# Designing a Minibinder for YsnE, Mutation by Mutation

The target was the putative N-acetyltransferase YsnE.

Target sequence: MYILQDELTDGRIDQLITAHLEEMKEHSPPESIHALPLTDLKKQDVTVWSVRDGEELLGCGALKELSSEHGEIKSMRTAALHMRKGVARYMLNHLLQEAKRRGYTRVSLETGAMAFFEPARKLYESAGFHYCPPFGTYQEDPNSLFMTKEL

Starting binder: GEEEIAEALYDVVLDGVKENKTLEEIADAYLNAAEELDYEFDEDLPDFFYDILLDIMKEFPDEPEIVENVASFLKEFDRYQ

In silico complex, binder last:
């Protein structure tokens, strides 16, 4: 297993993150399709990495620069056939090392508040994240919890 | 084994979708079923649930109510992308 910075040029990260949008296009009129989250991932302040094994894509994660000292983790996904292999933990450790290399003093994220997100939230807690108020431009949302880690 | 666990969890989610249950109700039923099957949870649990929703949408393309309900549930995951 290894990590590469991904340039989003071959459509594989697109499929991993937006599989639901492709299915909705097959079953919905085009006017019902909303802006893709991928436009945010292609912005200059976002860097995307993939976890790979040979040519197999196992998962992804992204780091968005909120300021010169503060990063946001986004787009954490594990591929369906590669779950329970520690892919998310491996990516999280990489994103934290990259945040340190960039000189960030804080990394934050948004996650789901529903009970079935608890194992994902426990991953972040095990890496030293703790719950926090909404950060950046986020607002309070009953469906979301926010977490942050000082570096 | 793993195939039987995956089929059981798929069936729990599908039953909830067909009964017009909310995402929260379906997620709770899914979590309870996984515990009863002694399925070891890890950080990928939300992604596994997401992939079940995708599979349901692919299997029932001609069922507008199922497609609409599942599509609305899949949109909840956009906030974390």
């Amino acid at each position: 297993m290894y990590i590469l910075q991904d340039e989003l040029t071959d459509g594989r990260i697109d499929q991993l993150i937006t599989a639901h949008l492709e299915e909705m296009k097959e079953h919905s009129p085009p006017e019902s399709i909303h802006a893709l989250p991928l436009t945010d991932l292609k912005k200059q302040d976002v860097t995307v990495w993939s976890v790979r094994d040979g040519e197999e894509l196992l998962g992804c994660g992204a780091l968005k620069e909120l300021s010169s000292e503060h990063g946001e983790i986004k787009s954490m996904r594990t591929a369906a056939l590669h779950m329970r292999k520690g892919v998310a933990r491996y990516m999280l450790n990489h994103l934290l090392q990259e945040a340190k290399r960039r000189g960030y003093t804080r990394v934050s994220l948004e996650t789901g508040a529903m009970a079935f997100f608890e194992p994902a939230r426990k991953l972040y807690e095990s890496a030293g994240f703790h719950y926090c108020p909404p950060f950046g431009t986020y607002q309070e949302d009953p469906n979301s919890l926010f977490m942050t880690k000082e570096l | 084994g793993e195939e039987e666990i995956a089929e059981a969890l798929y069936d729990v989610v599908l039953d909830g979708v067909k009964e017009n249950k909310t995402l929260e109700e379906i997620a709770d039923a899914y979590l309870n079923a996984a515990e009863e099957l002694d399925y070891e949870f890890d950080e990928d649990l939300p992604d596994f649930f997401y992939d079940i929703l995708l599979d349901i949408m692919k299997e029932f393309p001609d069922e507008p109510e199922i497609v609409e309900n599942v599509a609305s549930f899949l949109k909840e995951f956009d906030r974390y992308q």

Every structure and every outcome here was computed by a model, and none has been checked at the bench.

## 1. Glu40 to Arg with Pro61 to Thr

The first mutant carried two mutations, both in binder loops. Glu40 used its backbone to hydrogen-bond the target's Arg84, while Pro61 only brushed the target's His27. Relative to the parent sequence, here the starting binder, the pair made a far poorer predicted binder. As with any mutant that does not improve on its parent, it was dropped.

In the model, Arg40 gave up Arg84 and formed a salt bridge with the target's Glu118, while Thr61 settled against His27. A positive charge arriving near Arg84 may have been unwelcome, but the two mutations came together and the blame can't be divided.

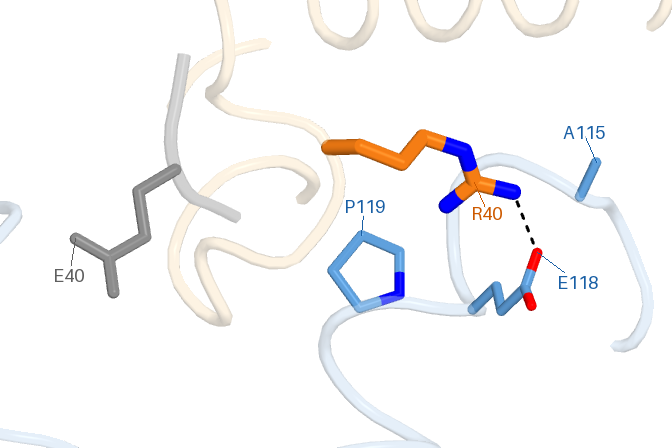
Glu40 to Arg, with the old side chain in gray, the new one in orange and the target's Ala115, Glu118 and Pro119 in blue; the old binder is laid onto the new pose. Throughout, dashed lines are the polar contacts of just the one model drawn; a bond that most other predictions lack is treated as absent in the text.

## 2. Asp47 to Ser with Leu74 to Asn

Asp47, in helix 3, formed a salt bridge with the target's Arg77, and its side chain hydrogen-bonded the backbone of Thr78. Leu74, in helix 4, lay against the target's His20. With both mutations in place, the binder's predicted hold on the target was much looser than the parent's, and the parent sequence stayed.

The model could not place either new residue reliably, so there are no new contacts to read. Serine carries no charge to pair with Arg77, and asparagine is more polar than leucine; either change could have contributed.

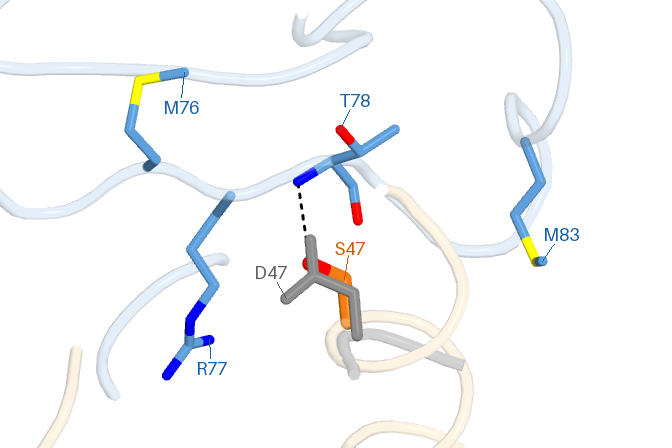
Asp47 to Ser, shown with the target's Met76, Arg77, Thr78 and Met83.

## 3. Tyr39 to Asn

Tyr39 sits in the loop before helix 3, where its ring rested on the target's Arg84. The Asn39 mutant, modelled in complex with the target, was seemingly a weaker binder than its parent, and it was not kept.

Asn39 had no lasting contact with the target. Nearby, the binder's Leu31 came away from Ala115 and Met57 from His27, although Glu2 gained a salt bridge with Arg84. The likely reason is that asparagine is too small to replace the broad aromatic surface of tyrosine.

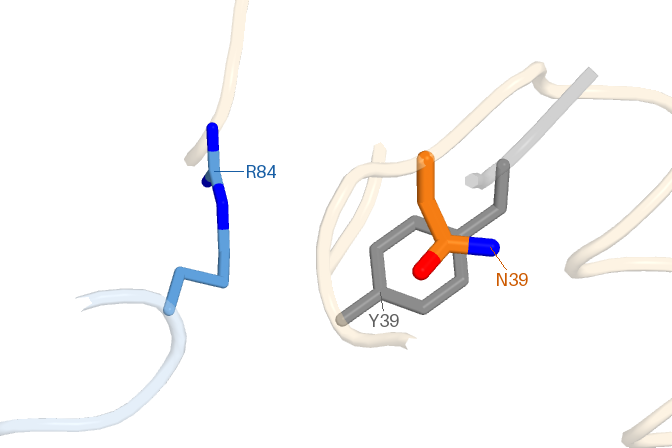
Tyr39 to Asn, shown with the target's Arg84.

## 4. Asp44 to Ala

Asp44, at the start of helix 3, was a busy residue. Its side chain hydrogen-bonded both Thr78 and the backbone of Arg84 on the target, and it also touched Met83. For complex formation, the predicted consequence of this mutation was a large loss, so the parent sequence carried on unchanged.

Ala44 still touched Thr78 and Met83, but both hydrogen bonds were gone. Since the contact with those two residues survived, the missing polar bonds are the likelier cause: alanine's side chain cannot form them.

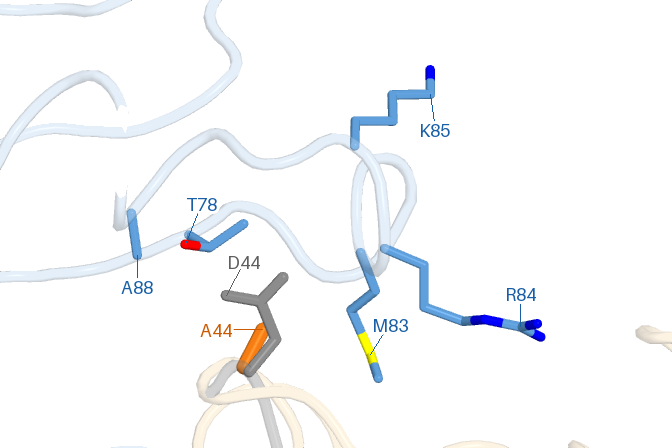
Asp44 to Ala, shown with the target's Thr78, Met83, Arg84, Lys85 and Ala88.

## 5. Asp28 to Ala with Arg79 to Leu

Asp28, in helix 2, made only slight contact with the target's Ala115. Arg79, in helix 4, did far more, with a salt bridge to Asp141 and a hydrogen bond to Ser144. This double mutant was predicted to fall far short of the parent sequence, which remained in place.

Ala28 had no stable contact, and Leu79 merely skimmed the target's Glu110. The neighbouring Tyr80 also lost its hydrogen bond to the backbone of Asn143. Leucine cannot pair with Asp141, which probably mattered, though Asp28 changed at the same time.

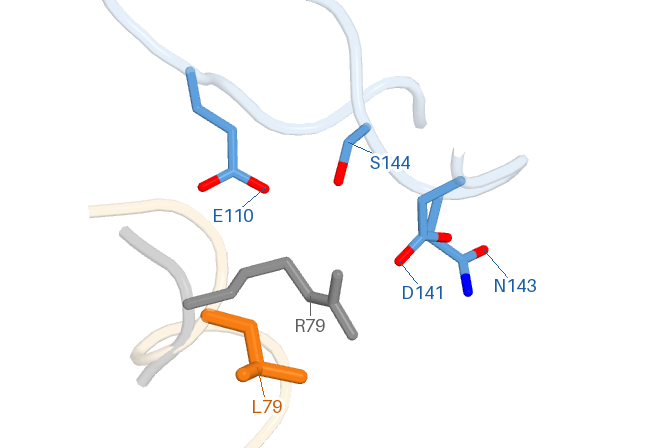
Arg79 to Leu, shown with the target's Glu110, Asp141, Asn143 and Ser144.

## 6. Glu7 to Lys with Phe41 to Leu

Glu7, in helix 1, had no stable contact with the target. Phe41, in the loop before helix 3, made only glancing contact with Arg84 and Pro119. Relative to the parent sequence, the double mutant was predicted to be a better binder. Lys7 and Leu41 were therefore carried forward in a new parent sequence.

Lys7 still touched nothing, and Leu41 grazed the same two target residues as before. The contacts don't explain the gain, nor do they show which mutation supplied it.

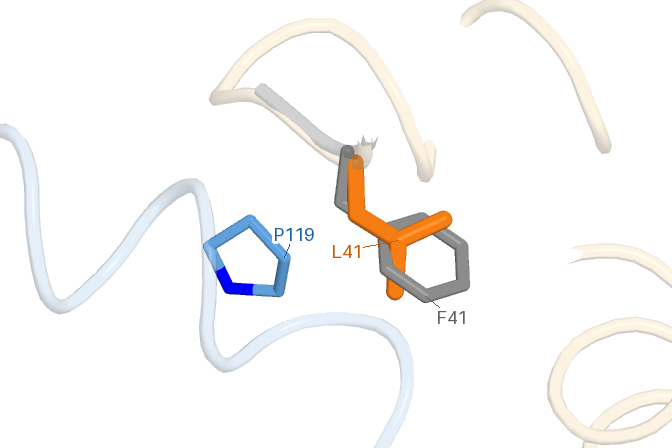
Phe41 to Leu, shown with the target's Pro119.

## 7. Glu43 to Lys

Glu43, in the loop leading into helix 3, lay against the target's Leu123. Swapping it for lysine reversed its charge. The predicted hold on the target became much looser than the parent's, and the mutation was discarded.

Lys43 had no dependable placement in the model, so its contacts are unknown. One plausible reading is that this spot, with the target's Arg89 nearby, prefers an acidic side chain.

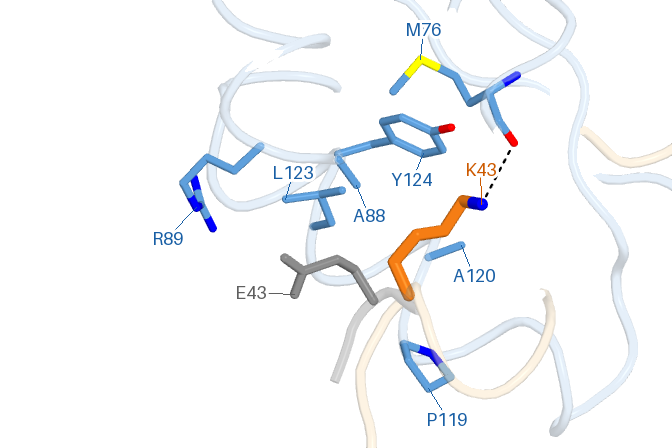
Glu43 to Lys, shown with the target's Met76, Ala88, Arg89, Pro119, Ala120, Leu123 and Tyr124.

## 8. Asp42 to Val with Lys75 to Glu

Asp42, in the same loop, rested on the target's Arg84. Lys75, in helix 4, came only marginally close to His34. Set against the parent sequence, this pair was predicted to perform far worse, and the parent was retained.

Neither new residue could be positioned with confidence. Valine removes a negative charge beside Arg84, which may have hurt, but the charge reversal at position 75 can't be ruled out as a cause.

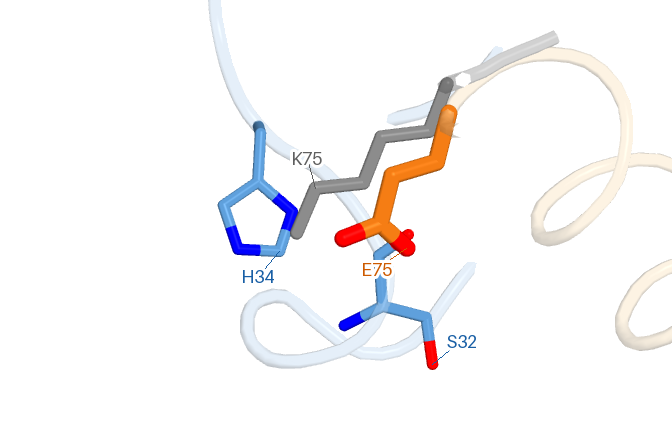
Lys75 to Glu, shown with the target's Ser32 and His34.

## 9. Tyr39 to Asp

Position 39 came up again, with Tyr39 still resting on the target's Arg84. Modelled in complex with the target, the Asp39 mutant was seemingly a much weaker binder, and it went no further.

On paper, an acid near an arginine sounds attractive. Yet Asp39 held no stable contact with the target; its neighbour Asp38 formed the salt bridge with Arg84 instead. Like asparagine, aspartate lacks tyrosine's aromatic surface, and that loss probably outweighed any help from charge.

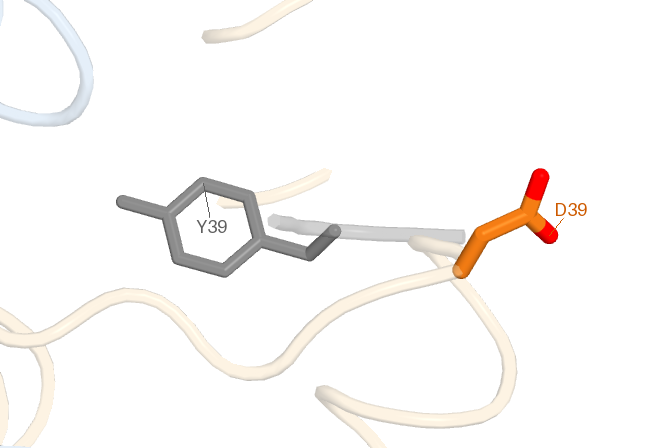
Tyr39 to Asp, with the old binder laid onto the new pose and no target residue close enough to be drawn.

## 10. Leu23 to Phe

Leu23, in helix 2, lay against the target's Met114. Relative to the parent sequence, the Phe23 mutant was predicted to be a poorer binder, and leucine stayed.

Phe23 kept its contact with Met114, but others shifted. Leu31 and Leu45 both came away from the target's Phe116, while Tyr30 moved onto it. The larger ring may have disturbed a well-fitted nonpolar patch.

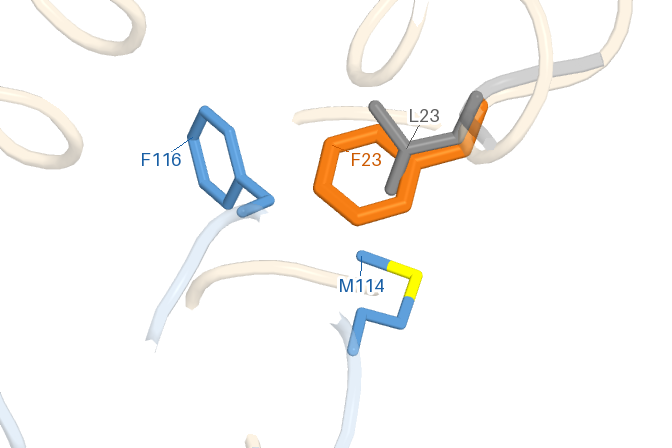
Leu23 to Phe, shown with the target's Met114 and Phe116.

## 11. Ala27 to Tyr

One turn further along helix 2, Ala27 touched the target's Phe116. For complex formation, replacing it with tyrosine was predicted to bring a large loss, and the parent sequence was left alone.

Tyr27 actually reached more of the target, touching both Ala115 and Phe116. In exchange, Leu31 lost its contacts with those same two residues. The simplest inference is size: the tyrosine probably took space that its neighbour had been using.

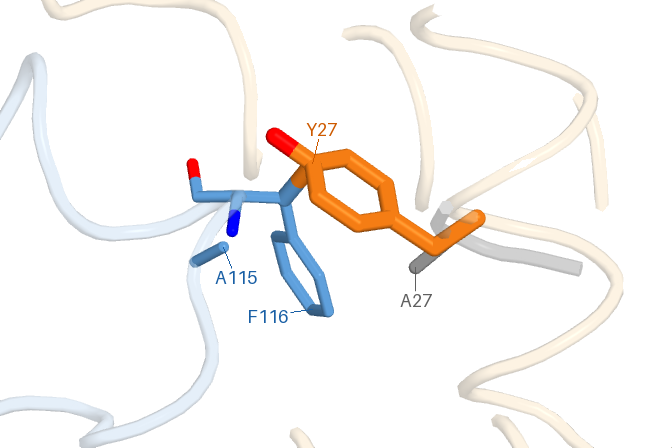
Ala27 to Tyr, shown with the target's Ala115 and Phe116.

## 12. Leu54 to Val

Leu54, in helix 3, touched the target's Ala19, His20 and Glu23. Valine is also nonpolar, but smaller. This mutant's predicted hold on the target was tighter than the parent's, so Val54 joined Lys7 and Leu41 in the new parent sequence.

Val54 kept Ala19 and His20 but let go of Glu23. Elsewhere, Tyr30 gained contact with Phe116, while Glu40 lost its backbone bond to Arg84. The smaller side chain may simply fit better, though this mixed set of contacts doesn't settle the matter.

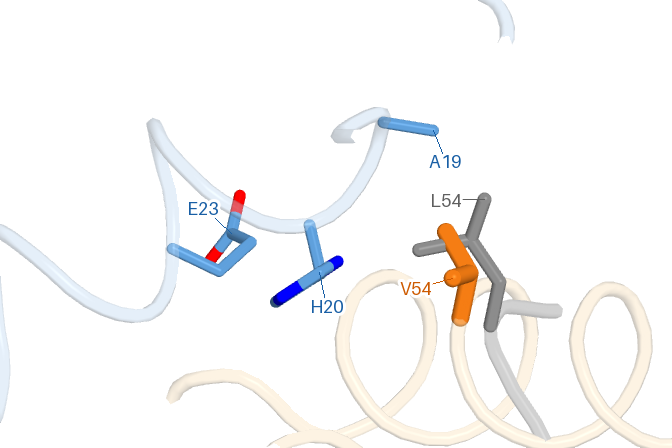
Leu54 to Val, shown with the target's Ala19, His20 and Glu23.

## 13. Ala71 to Lys with Gln81 to Met

Ala71, in helix 4, just reached the target's Met24. Gln81, the last residue of the binder, lay against Ile17 and Pro37. Together, the two mutations were predicted to leave the binder far behind its parent, and neither was adopted.

Lys71 touched Met24 and hydrogen-bonded Ser28, while Met81 swung over to Arg77. Glu40 lost its salt bridge with Arg84. Trading polar glutamine for nonpolar methionine may have cost the end of the chain its place, but this mutant alone can't separate the two changes.

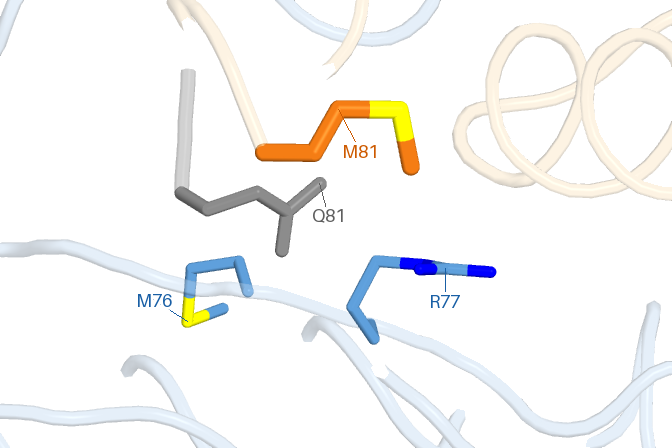
Gln81 to Met, shown with the target's Met76 and Arg77, the old binder laid onto the new pose.

## 14. Asp47 to Ser with Ala71 to Lys

Asp47 still held Arg77 through a salt bridge and the backbone of Thr78 through a hydrogen bond, and Ala71 still only skimmed Met24. The double mutant, modelled in complex with the target, was seemingly a much weaker binder, and the parent sequence survived.

This time Ser47 could be placed. It hydrogen-bonded Arg77 and the backbone of Thr78, and it touched Met83. What it lacked was charge, so a neutral hydrogen bond was probably a poor substitute for the salt bridge. Lys71 again reached Met24 and Ser28.

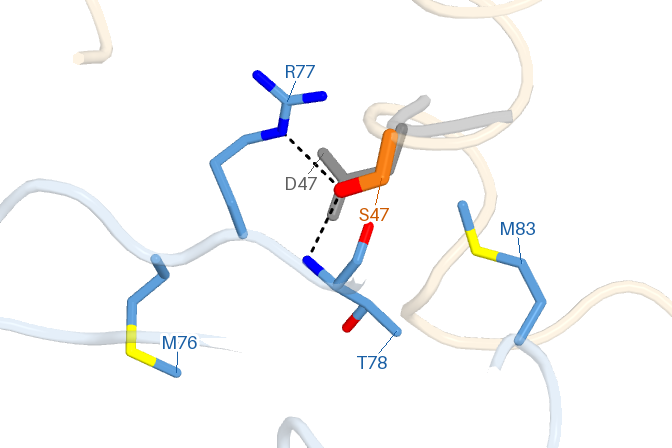
Asp47 to Ser, shown with the target's Met76, Arg77, Thr78 and Met83.

## 15. Phe77 to Leu

Phe77, in helix 4, lay against two aromatic residues of the target, Phe116 and Phe117. Relative to the parent sequence, the Leu77 mutant was predicted to be a far poorer binder, and phenylalanine was kept.

Leu77 had no trustworthy placement, so its contacts can't be described. Leucine is nonpolar too, but it is smaller and has no ring, which probably suits this aromatic pair less well.

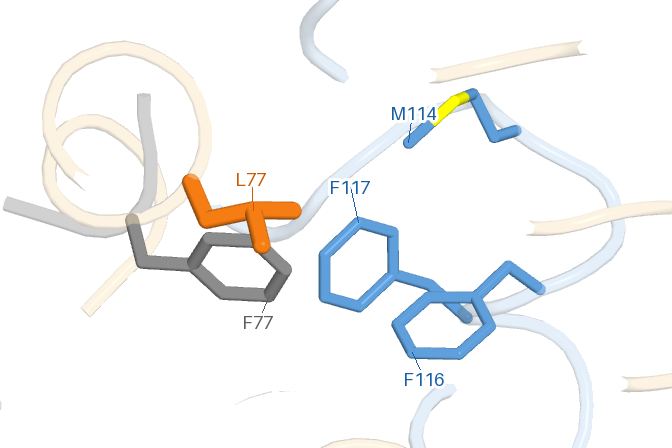
Phe77 to Leu, shown with the target's Met114, Phe116 and Phe117.

## 16. Glu43 to Ile

Glu43 now touched both Ala120 and Leu123 on the target. Those are nonpolar neighbours, so isoleucine might look like a natural match. For complex formation, though, the predicted effect was a large loss, and Glu43 stayed.

Once more the model gave the new residue no reliable position. Lysine and isoleucine have little in common except that both remove the acid, which suggests that the negative charge matters here.

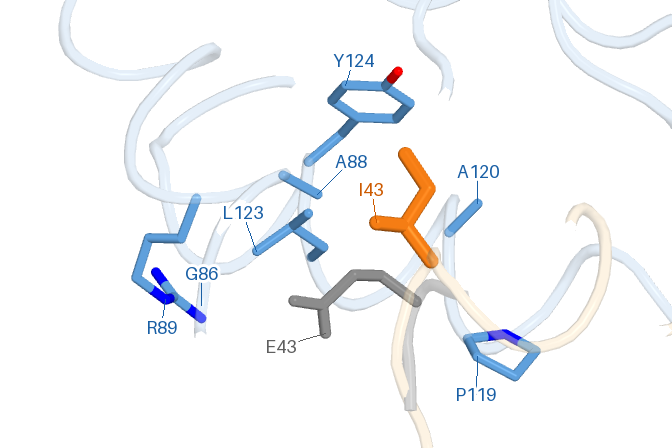
Glu43 to Ile, shown with the target's Gly86, Ala88, Arg89, Pro119, Ala120, Leu123 and Tyr124.

## 17. Ala71 to Lys

Here the helix 4 mutation appeared on its own, replacing an alanine that scarcely met Met24. The predicted hold on the target was looser than the parent's, and alanine was retained.

Alone, Lys71 kept no stable contact, and Glu40 again lost its salt bridge with Arg84. A long, charged side chain was probably a poor replacement for a small one. The loss was also milder than in the two earlier pairs containing Lys71, which suggests that Met81 and Ser47 each added a cost.

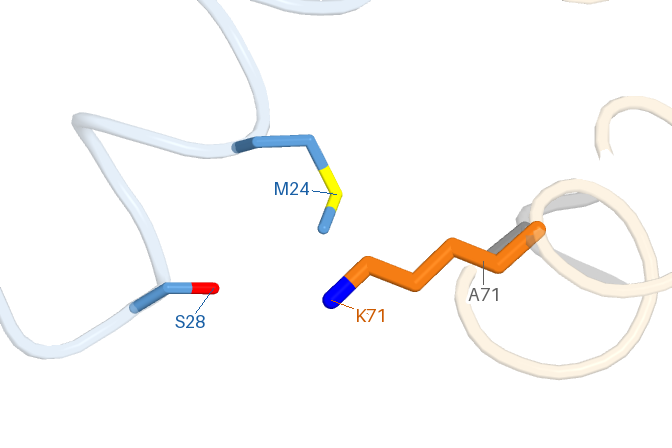
Ala71 to Lys, shown with the target's Met24 and Ser28.

## 18. Tyr50 to Glu with Ala71 to Lys

Tyr50, in helix 3, hydrogen-bonded the target's His20 and lay against Arg77, while Ala71 was as before. This pair was predicted to underperform the parent sequence, which therefore stood.

Glu50 kept a hydrogen bond to His20 and added a salt bridge with Arg77, and Lys71 bonded Ser28 and the backbone of His27. The loss was of the same plain size as with Lys71 alone. Glu50 thus showed no clear extra cost, but its new charge pairing did not rescue the mutant.

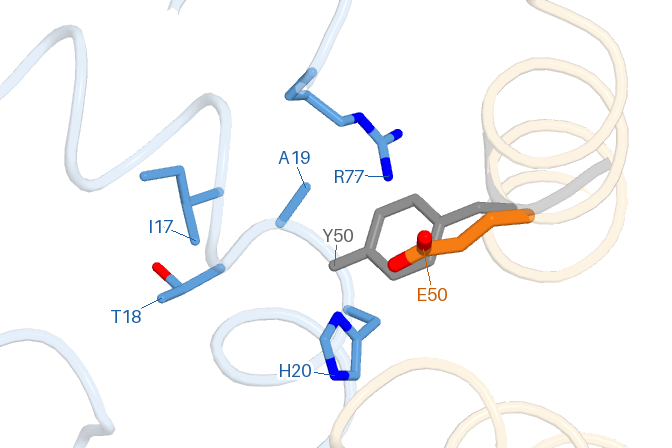
Tyr50 to Glu, shown with the target's Ile17, Thr18, Ala19, His20 and Arg77.

## 19. Ala27 to Met

Finally, Ala27, still touching Phe116, was replaced by a long, flexible, nonpolar side chain. The Met27 mutant, modelled in complex with the target, was seemingly a weaker binder, and the parent sequence kept its alanine.

Met27 touched Met114, Phe116 and Phe117, more of the target than alanine did. But Leu23 lost Met114, and Glu40 lost its salt bridge with Arg84. As with tyrosine, the added bulk probably came at the neighbours' expense.

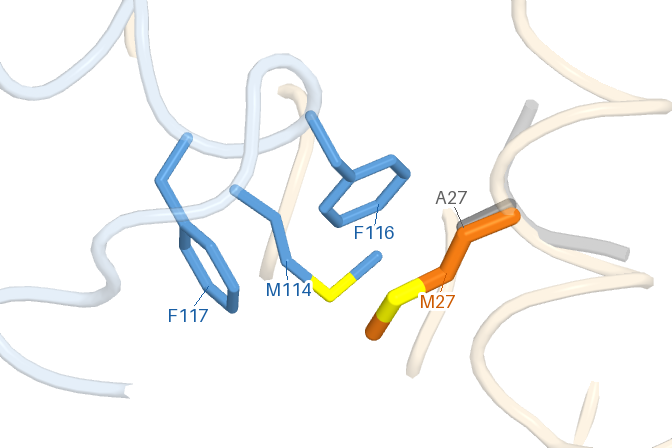
Ala27 to Met, shown with the target's Met114, Phe116 and Phe117.

## The final design

The best design overall was the parent sequence left standing, with Glu7 to Lys, Phe41 to Leu and Leu54 to Val. It was predicted to bind better than the starting binder.

Final binder: GEEEIAKALYDVVLDGVKENKTLEEIADAYLNAAEELDYELDEDLPDFFYDILVDIMKEFPDEPEIVENVASFLKEFDRYQ

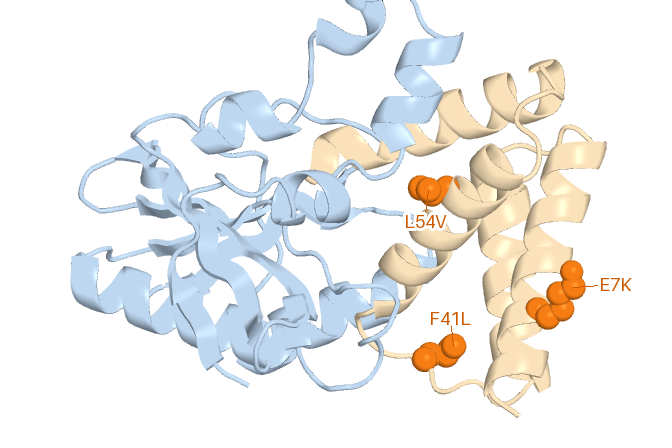
The whole final complex, with the target in pale blue, the binder in pale orange and the side chains that differ from the start as orange spheres.

## What this target wants from a binder

The predictions favor an acidic rim facing the target's basic residues. Asp44 should keep its hydrogen bonds to Thr78 and the backbone of Arg84, and Glu43 should stay acidic, since both lysine and isoleucine failed there. Asp47 appears to need its charge for Arg77; serine did badly in two pairs, even when it kept hydrogen bonds. Glu40 and Asp42 probably belong to this group too, but they were changed only alongside other residues.

Charge alone is not enough. Position 39 favors tyrosine's broad ring against Arg84, and position 77 favors phenylalanine against Phe116 and Phe117. On helix 2, leucine at 23 and a small alanine at 27 are preferred, because bulkier residues touched the target yet displaced their neighbours.

In helix 3, valine at 54 is favored over leucine. In helix 4, alanine at 71 is favored over lysine, while Arg79, facing Asp141, is probably worth keeping, though it was tested only in a pair. Avoid removing acids near Arg77 and Arg84, trimming the aromatic residues, or filling tight spots merely to gain contacts.